# Reading a minibinder's interface, replacement by replacement

The target is a DUF1801 domain-containing protein from a Verrucomicrobiota bacterium.

Target sequence: MNRDFESIFASLREILRRHSKNLTVTEDTPTRYTLNGGKHPTHKTPVDIAWIHIGKNYVSFHHMGVYGCERLRESLSPALKARMQGESCFNFKKPDEALFKELDQMTVHGFAAFRKAGHL

Starting binder: MLREVPAKKTYEGIRLLRDGNRFFLEVNGKRDEIFLAILIAFILQEHIKDKEESRRIADDLIRAYRRARQ

This is the structural model for those sequences.
Amino acid sequence: MNRDFESIFASLREILRRHSKNLTVTEDTPTRYTLNGGKHPTHKTPVDIAWIHIGKNYVSFHHMGVYGCERLRESLSPALKARMQGESCFNFKKPDEALFKELDQMTVHGFAAFRKAGHL
Amino acid sequence: MLREVPAKKTYEGIRLLRDGNRFFLEVNGKRDEIFLAILIAFILQEHIKDKEESRRIADDLIRAYRRARQ
């Protein structure tokens, strides 16, 4: 296992853990951490809203708030946008404390936006 | 008139549809109206257990949705 990947995972897991109040942890393994509790307006089953996994080439951080909140997307730094894969995931090969601070702020704002919109 | 919104790939049993300014996601014959991009991701999670597959399809359909509603 890449030692950087373990360090990255631990940092990202702590970001999600800090903001997990009233959410359900549905995966919590050495390589995966998942928060569940998202709400669809008409479907009652809660959905996964953020997760982290250690992949082959990257540690990936996923946050569903990035799909629906344009203000959140617009506030991302160029450096953090450079780490995006697809529309809601961020990939890291090396620890980066400044980017992890930004992800922490993004997570706070994303969950706040979800609660305001009724998705949490 | 209800029409399929083209996406990068075709997915069995999954169609993004539109009728004028109204959009719908149909999954295995069940149709839900889409008012916000994130609803596509929520609905797909109910039907696709593999999170990476669900995310990849959601990315494609959300891009198609955003493009079509401009």

All structures and binding outcomes here come from computation, and none has been measured.

## Candidate 1

The replacement is Ile38→Phe, and the predicted verdict is stabilizing for binding. In the binder's first helix, Ile38 rests against the target's Met64, Tyr67 and Phe114. The phenylalanine gives up Met64, keeps the others and reaches Gly68 and His119, taking over the His119 contact from binder Phe42. A broad ring probably fills this largely aromatic patch better than a branched side chain. This candidate becomes the parent.

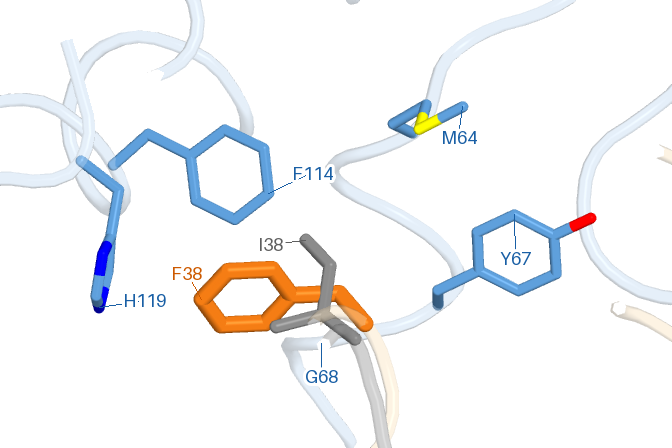
Ile38→Phe near the target's Met64, Tyr67, Gly68, Phe114 and His119, with the old side chain gray, the new one orange and target residues blue. These views use one predicted model apiece and draw its polar contacts as dashes; the text goes by what most predictions agree on, which may be fewer bonds.

## Candidate 2

So, Phe42→Leu, Glu46→Lys, Lys51→Arg and Glu52→Lys versus the parent: the candidate is predicted to bind far more weakly. No reliable pose emerges. In the parent, Phe42 sits among target residues including His40, Val47, Met64 and Phe114. Binder Glu46 hydrogen-bonds to the target's His43, and binder Lys51 forms salt bridges with the target's Glu27 and Asp48. Glu52 only grazes the target. With so much disturbed together, no single replacement can be blamed.

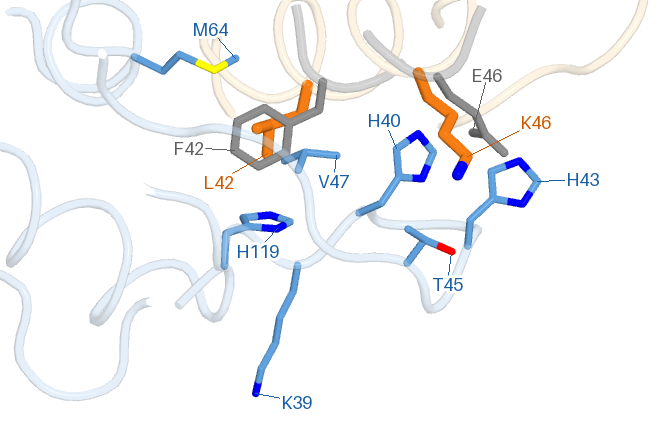
Phe42→Leu and Glu46→Lys beside the target's His40, His43, Val47 and Met64.

## Candidate 3

After Asp32→Glu, Leu39→Asp, Gln45→Ala and Ser54→Phe, predicted affinity improves. Ser54, in the binder's second helix, has no lasting contact, whereas phenylalanine there meets the target's Trp51, Met64 and Tyr67. Glu32 keeps the hydrogen bond to target His43 and adds packing, while position 39 moves from target Pro41 to His40. Ala45 still touches target Val47 but loses the glutamine's other contacts, including a hydrogen bond to the backbone of target Asp48.

Burying a new ring is an appealing explanation, though nothing isolates it. All four replacements carry forward in the new parent.

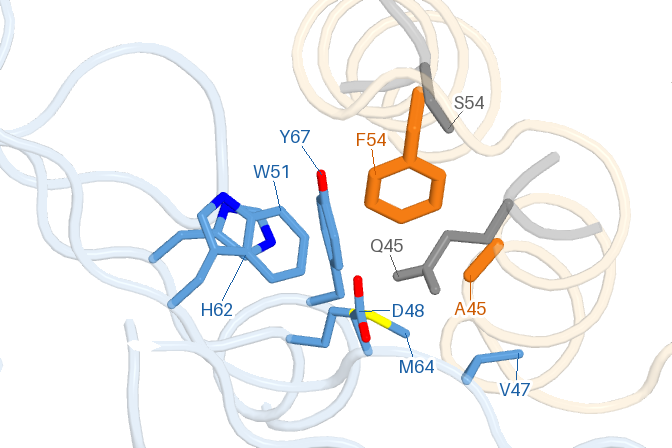
Gln45→Ala and Ser54→Phe with the target's Val47, Asp48, Trp51, Met64 and Tyr67.

## Candidate 4

For Ile43→Val with Arg63→Ile, the computed verdict is destabilizing. Binder Ile43 leans on the target's His40, while the shorter valine only brushes target His43. Isoleucine at binder position 63 still touches target Glu87 but cannot form arginine's salt bridge. Either loss could account for the drop, and the parent stays.

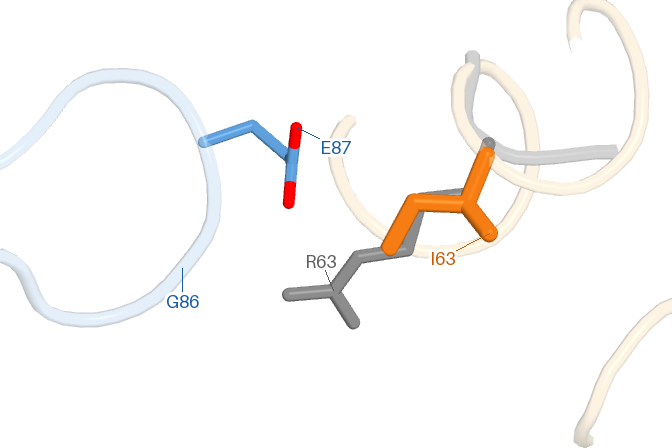
Arg63→Ile next to the target's Gly86 and Glu87.

## Candidate 5

Against the parent, Phe42→His with Arg55→Tyr is expected to bind much more weakly. His42 gains a hydrogen bond to the backbone of target Thr45 but loses phenylalanine's contacts with the target's Ile49, Met64, Phe114 and His119, among others. Tyr55 engages more than the arginine does, touching the target's His62 and Cys89 and hydrogen-bonding to the backbone of Gln85 and Gly86. My inference is that these gains cannot repay the lost hydrophobic burial.

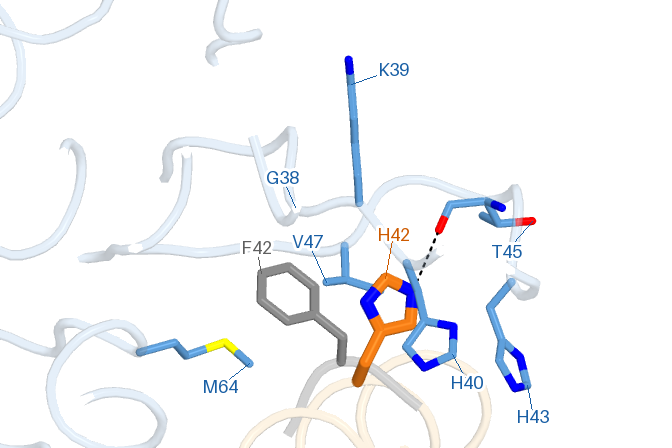
Phe42→His among the target's His40, His43, Thr45, Val47 and Met64.

## Candidate 6

Modelled affinity after Ala37→Leu, Ala41→Lys, Ile43→Leu and Ala58→Asn is sharply reduced, and the binder finds no dependable placement. In the parent, Ala41 and Ala58 both lie against target Tyr67, with Ala37 at its edge and Ile43 on target His40. Larger side chains may crowd the tyrosine, although these replacements cannot be judged separately.

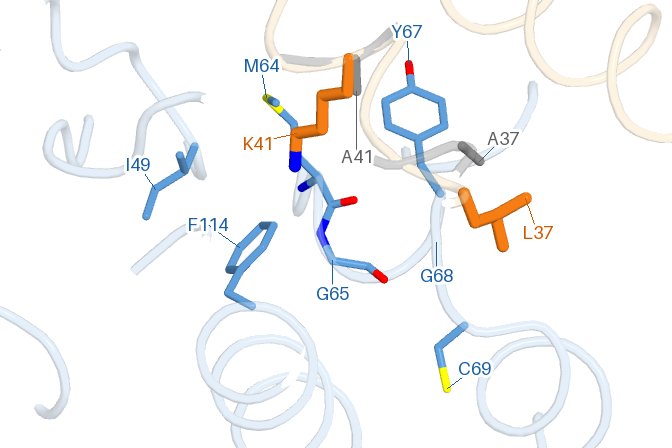
Ala37→Leu and Ala41→Lys, overlaid on the parent's pose, near the target's Met64, Tyr67, Gly68 and Phe114.

## Candidate 7

The change is Glu32→Gln plus Arg66→Ser, and the prediction is strongly destabilizing. Gln32 drops the hydrogen bond to target His43 and only skims target Thr42. Binder Arg66, despite lying near the target's positive Arg73, hydrogen-bonds to the backbone of target Tyr67 and pairs with target Glu87. Serine keeps none of this. Losing polar anchors on both sides of the interface plausibly explains the size of the fall.

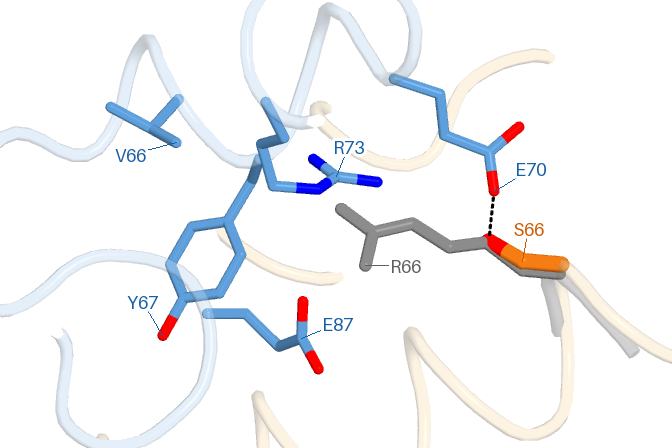
Arg66→Ser with the target's Tyr67, Arg73 and Glu87.

## Candidate 8

Compare Leu36→Val, Phe42→Gln, Glu46→Val and Lys51→Tyr with the parent, and predicted binding is far weaker. There is no trustworthy pose to inspect. Binder Leu36 is marginal to the interface, but the other replacements remove a buried ring, a hydrogen-bonding carboxylate and the positive charge facing the target's Glu27 and Asp48. Any of those could matter.

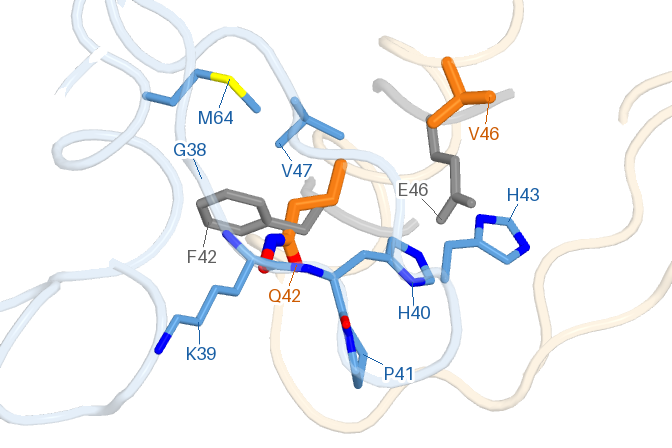
Phe42→Gln and Glu46→Val near the target's His40, His43, Val47 and Met64.

## Candidate 9

With Asp59→Thr, computed affinity falls. Binder Asp59 hydrogen-bonds to target Tyr67 and to the backbone of target Glu87. Threonine merely touches target Gly86, and elsewhere binder Lys51 loses its salt bridge to target Glu27. Since this replacement stands alone, it shows that the model prefers aspartate, probably because a branched hydroxyl side chain cannot reproduce the carboxylate's bridging geometry.

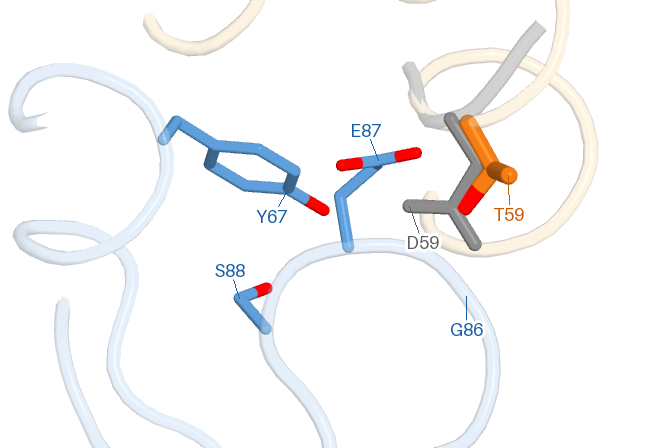
Asp59→Thr beside the target's Tyr67, Gly86, Glu87 and Ser88.

## Candidate 10

Asp39→Val with Glu46→Lys draws a predicted verdict of heavily destabilizing. The model cannot place this binder with confidence. The parent's Asp39 touches target His40, and its Glu46 lies along the target's His43, Thr45 and Val47. Removing both acids may suit this histidine-bearing loop poorly. However, the starting binder docks with leucine at 39, so an acid there is not essential.

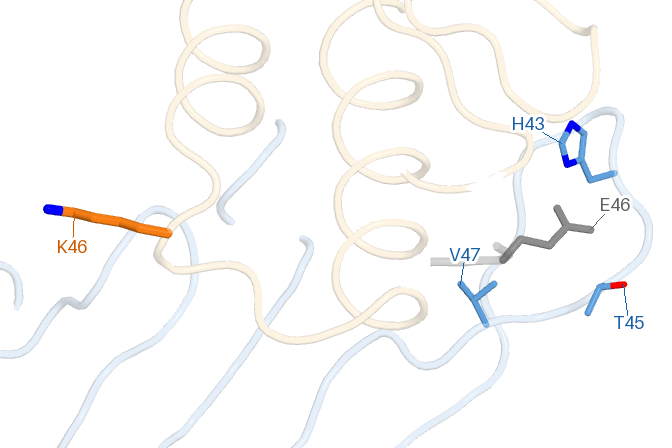
Glu46→Lys, superimposed on the parent's pose, by the target's His43, Thr45 and Val47.

## Candidate 11

Set against the parent, Glu46→Asp with Lys51→Asn is modelled to bind much less tightly. Again the pose is unresolved. Aspartate keeps the charge but may be too short to reach target His43 well. Asparagine has neither the charge to pair with the target's Glu27 and Asp48 nor lysine's long chain to lay against target Trp51. Their separate costs are unknown.

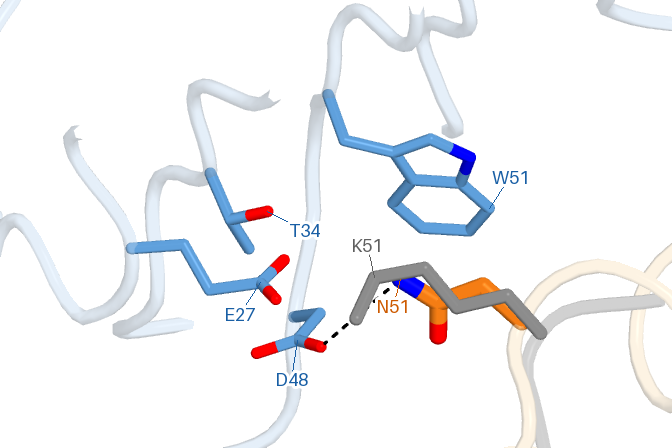
Lys51→Asn with the target's Glu27, Thr34, Asp48 and Trp51.

## Candidate 12

Predicted affinity is lower after Arg63→Glu. The salt bridge with target Glu87 gives way to a close approach between negative charges. Together with the isoleucine in candidate 4, this suggests that binder position 63 benefits from a positive charge.

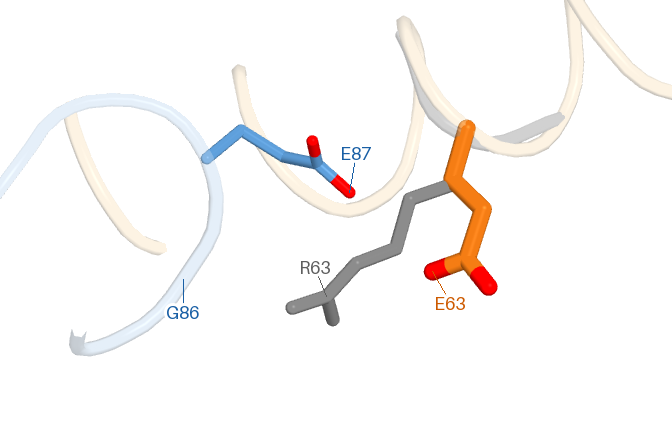
Arg63→Glu beside the target's Gly86 and Glu87.

## Candidate 13

Here the replacement is Glu46→Arg, which the model rates as destabilizing. Arginine still hydrogen-bonds to target His43 but loses glutamate's packing on the target's Thr45 and Val47. Binder Phe42 also slips off target Ile49, and binder Ala58 off target Tyr67. A hydrogen bond alone seems insufficient, and glutamate's particular length and charge probably help seat the helix.

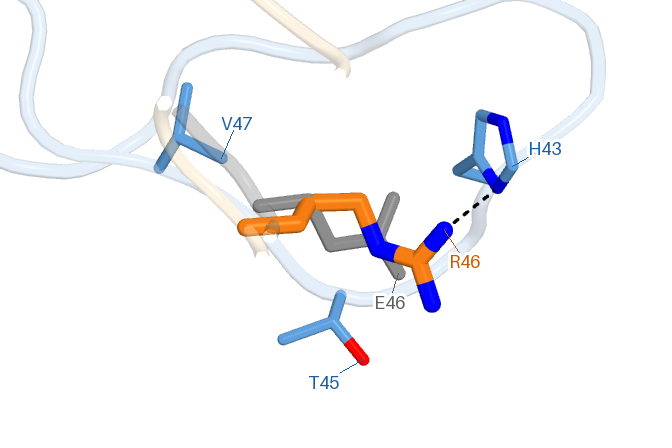
Glu46→Arg with the target's His43, Thr45 and Val47.

## Candidate 14

So, Glu32→Asp and Asp39→Leu versus the parent: expected binding is much weaker. No convincing pose is found. The parent's residues here contact the target's His43 and His40, respectively. Yet both replacements restore starting residues that dock well enough in earlier designs, so the contacts do not explain a collapse this large. Their value may depend on the rest of the binder.

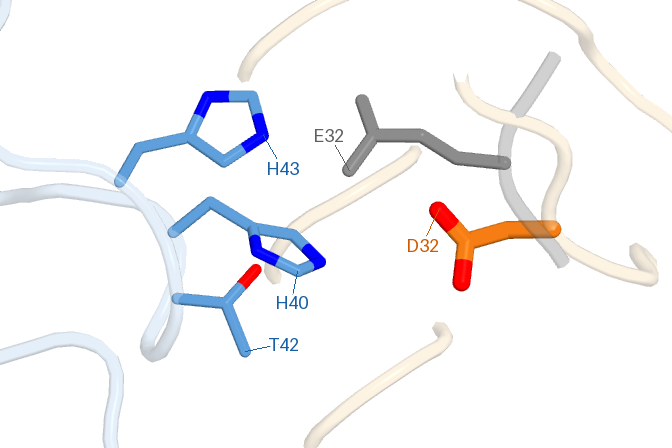
Glu32→Asp, laid onto the parent's pose, near the target's His40, Thr42 and His43.

## Candidate 15

Following Phe35→Arg and Leu36→Asp, modelled affinity rises. Both positions sit in the binder loop before the first helix. Leu36 only grazes target Ala117, and neither Phe35 nor the new residues hold a persistent contact, so the interface offers no explanation. Polar residues might simply suit this loop better. The candidate becomes the parent.

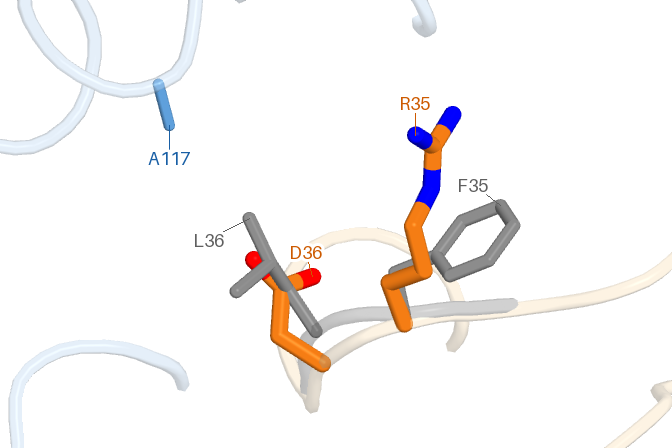
Phe35→Arg and Leu36→Asp near the target's Ala117.

## Candidate 16

For Phe38→Leu, Ala41→Pro, Glu46→Arg and Lys51→Pro, the computed verdict is severely destabilizing. Leu38 picks up target Tyr67 but loses the target's Gly65, Ala113 and Ala117. Pro41 adds target Met64, Arg46 touches target His43 without a hydrogen bond, and Pro51 abandons the salt bridges. Proline also lacks the backbone NH that helical hydrogen bonding needs, so placing one in each helix may add strain. The parent is kept.

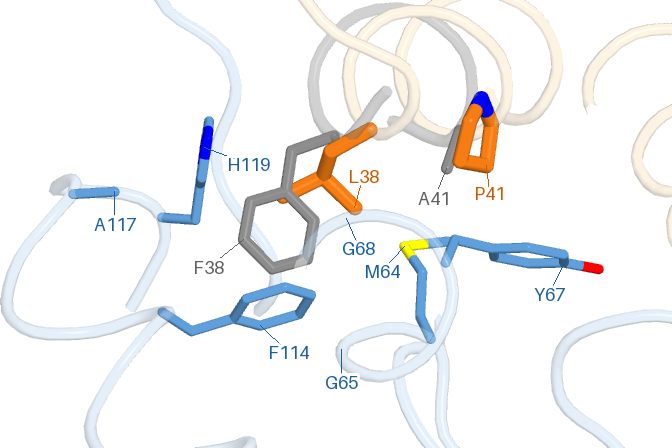
Phe38→Leu and Ala41→Pro among the target's Met64, Gly65, Tyr67, Phe114, Ala117 and His119.

## What the predictions favor

The best design is candidate 15, which includes the replacements from candidates 1 and 3. It has a confidently modelled interface and is predicted to bind far better than the starting binder.

Final binder: MLREVPAKKTYEGIRLLRDGNRFFLEVNGKREEIRDAFDIAFILAEHIKDKEEFRRIADDLIRAYRRARQ

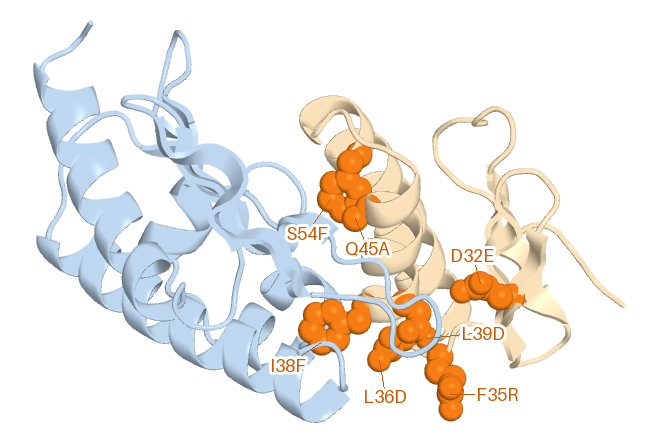
The whole final complex, with the target pale blue, the binder pale orange and side chains that differ from the start as orange spheres.

The predictions favor an aromatic center: binder Phe38, Phe42 and Phe54 cover the target surface around Met64, Tyr67 and Phe114. Only Phe38 is supported by a lone replacement. Small binder residues at 41 and 58, along with Ile62, fit against target Tyr67.

Around that center, they favor matched polar side chains. Binder Glu32, Asp39 and Glu46 face the target's His40 and His43, and binder Lys51 meets the target's Glu27 and Asp48. Binder Asp59 bridges target Tyr67 and the backbone of Glu87, while binder Arg63 and Arg66 pair with that glutamate's charge. A polar binder loop at 35 and 36 is also preferred, for unclear reasons.

Lone replacements argue against arginine at binder position 46, threonine at 59 and glutamate at 63. Combined replacements suggest, less firmly, avoiding smaller or polar residues at 42, bulk at 41 and 58, loss of charge at 51 or 66, and prolines in the helices.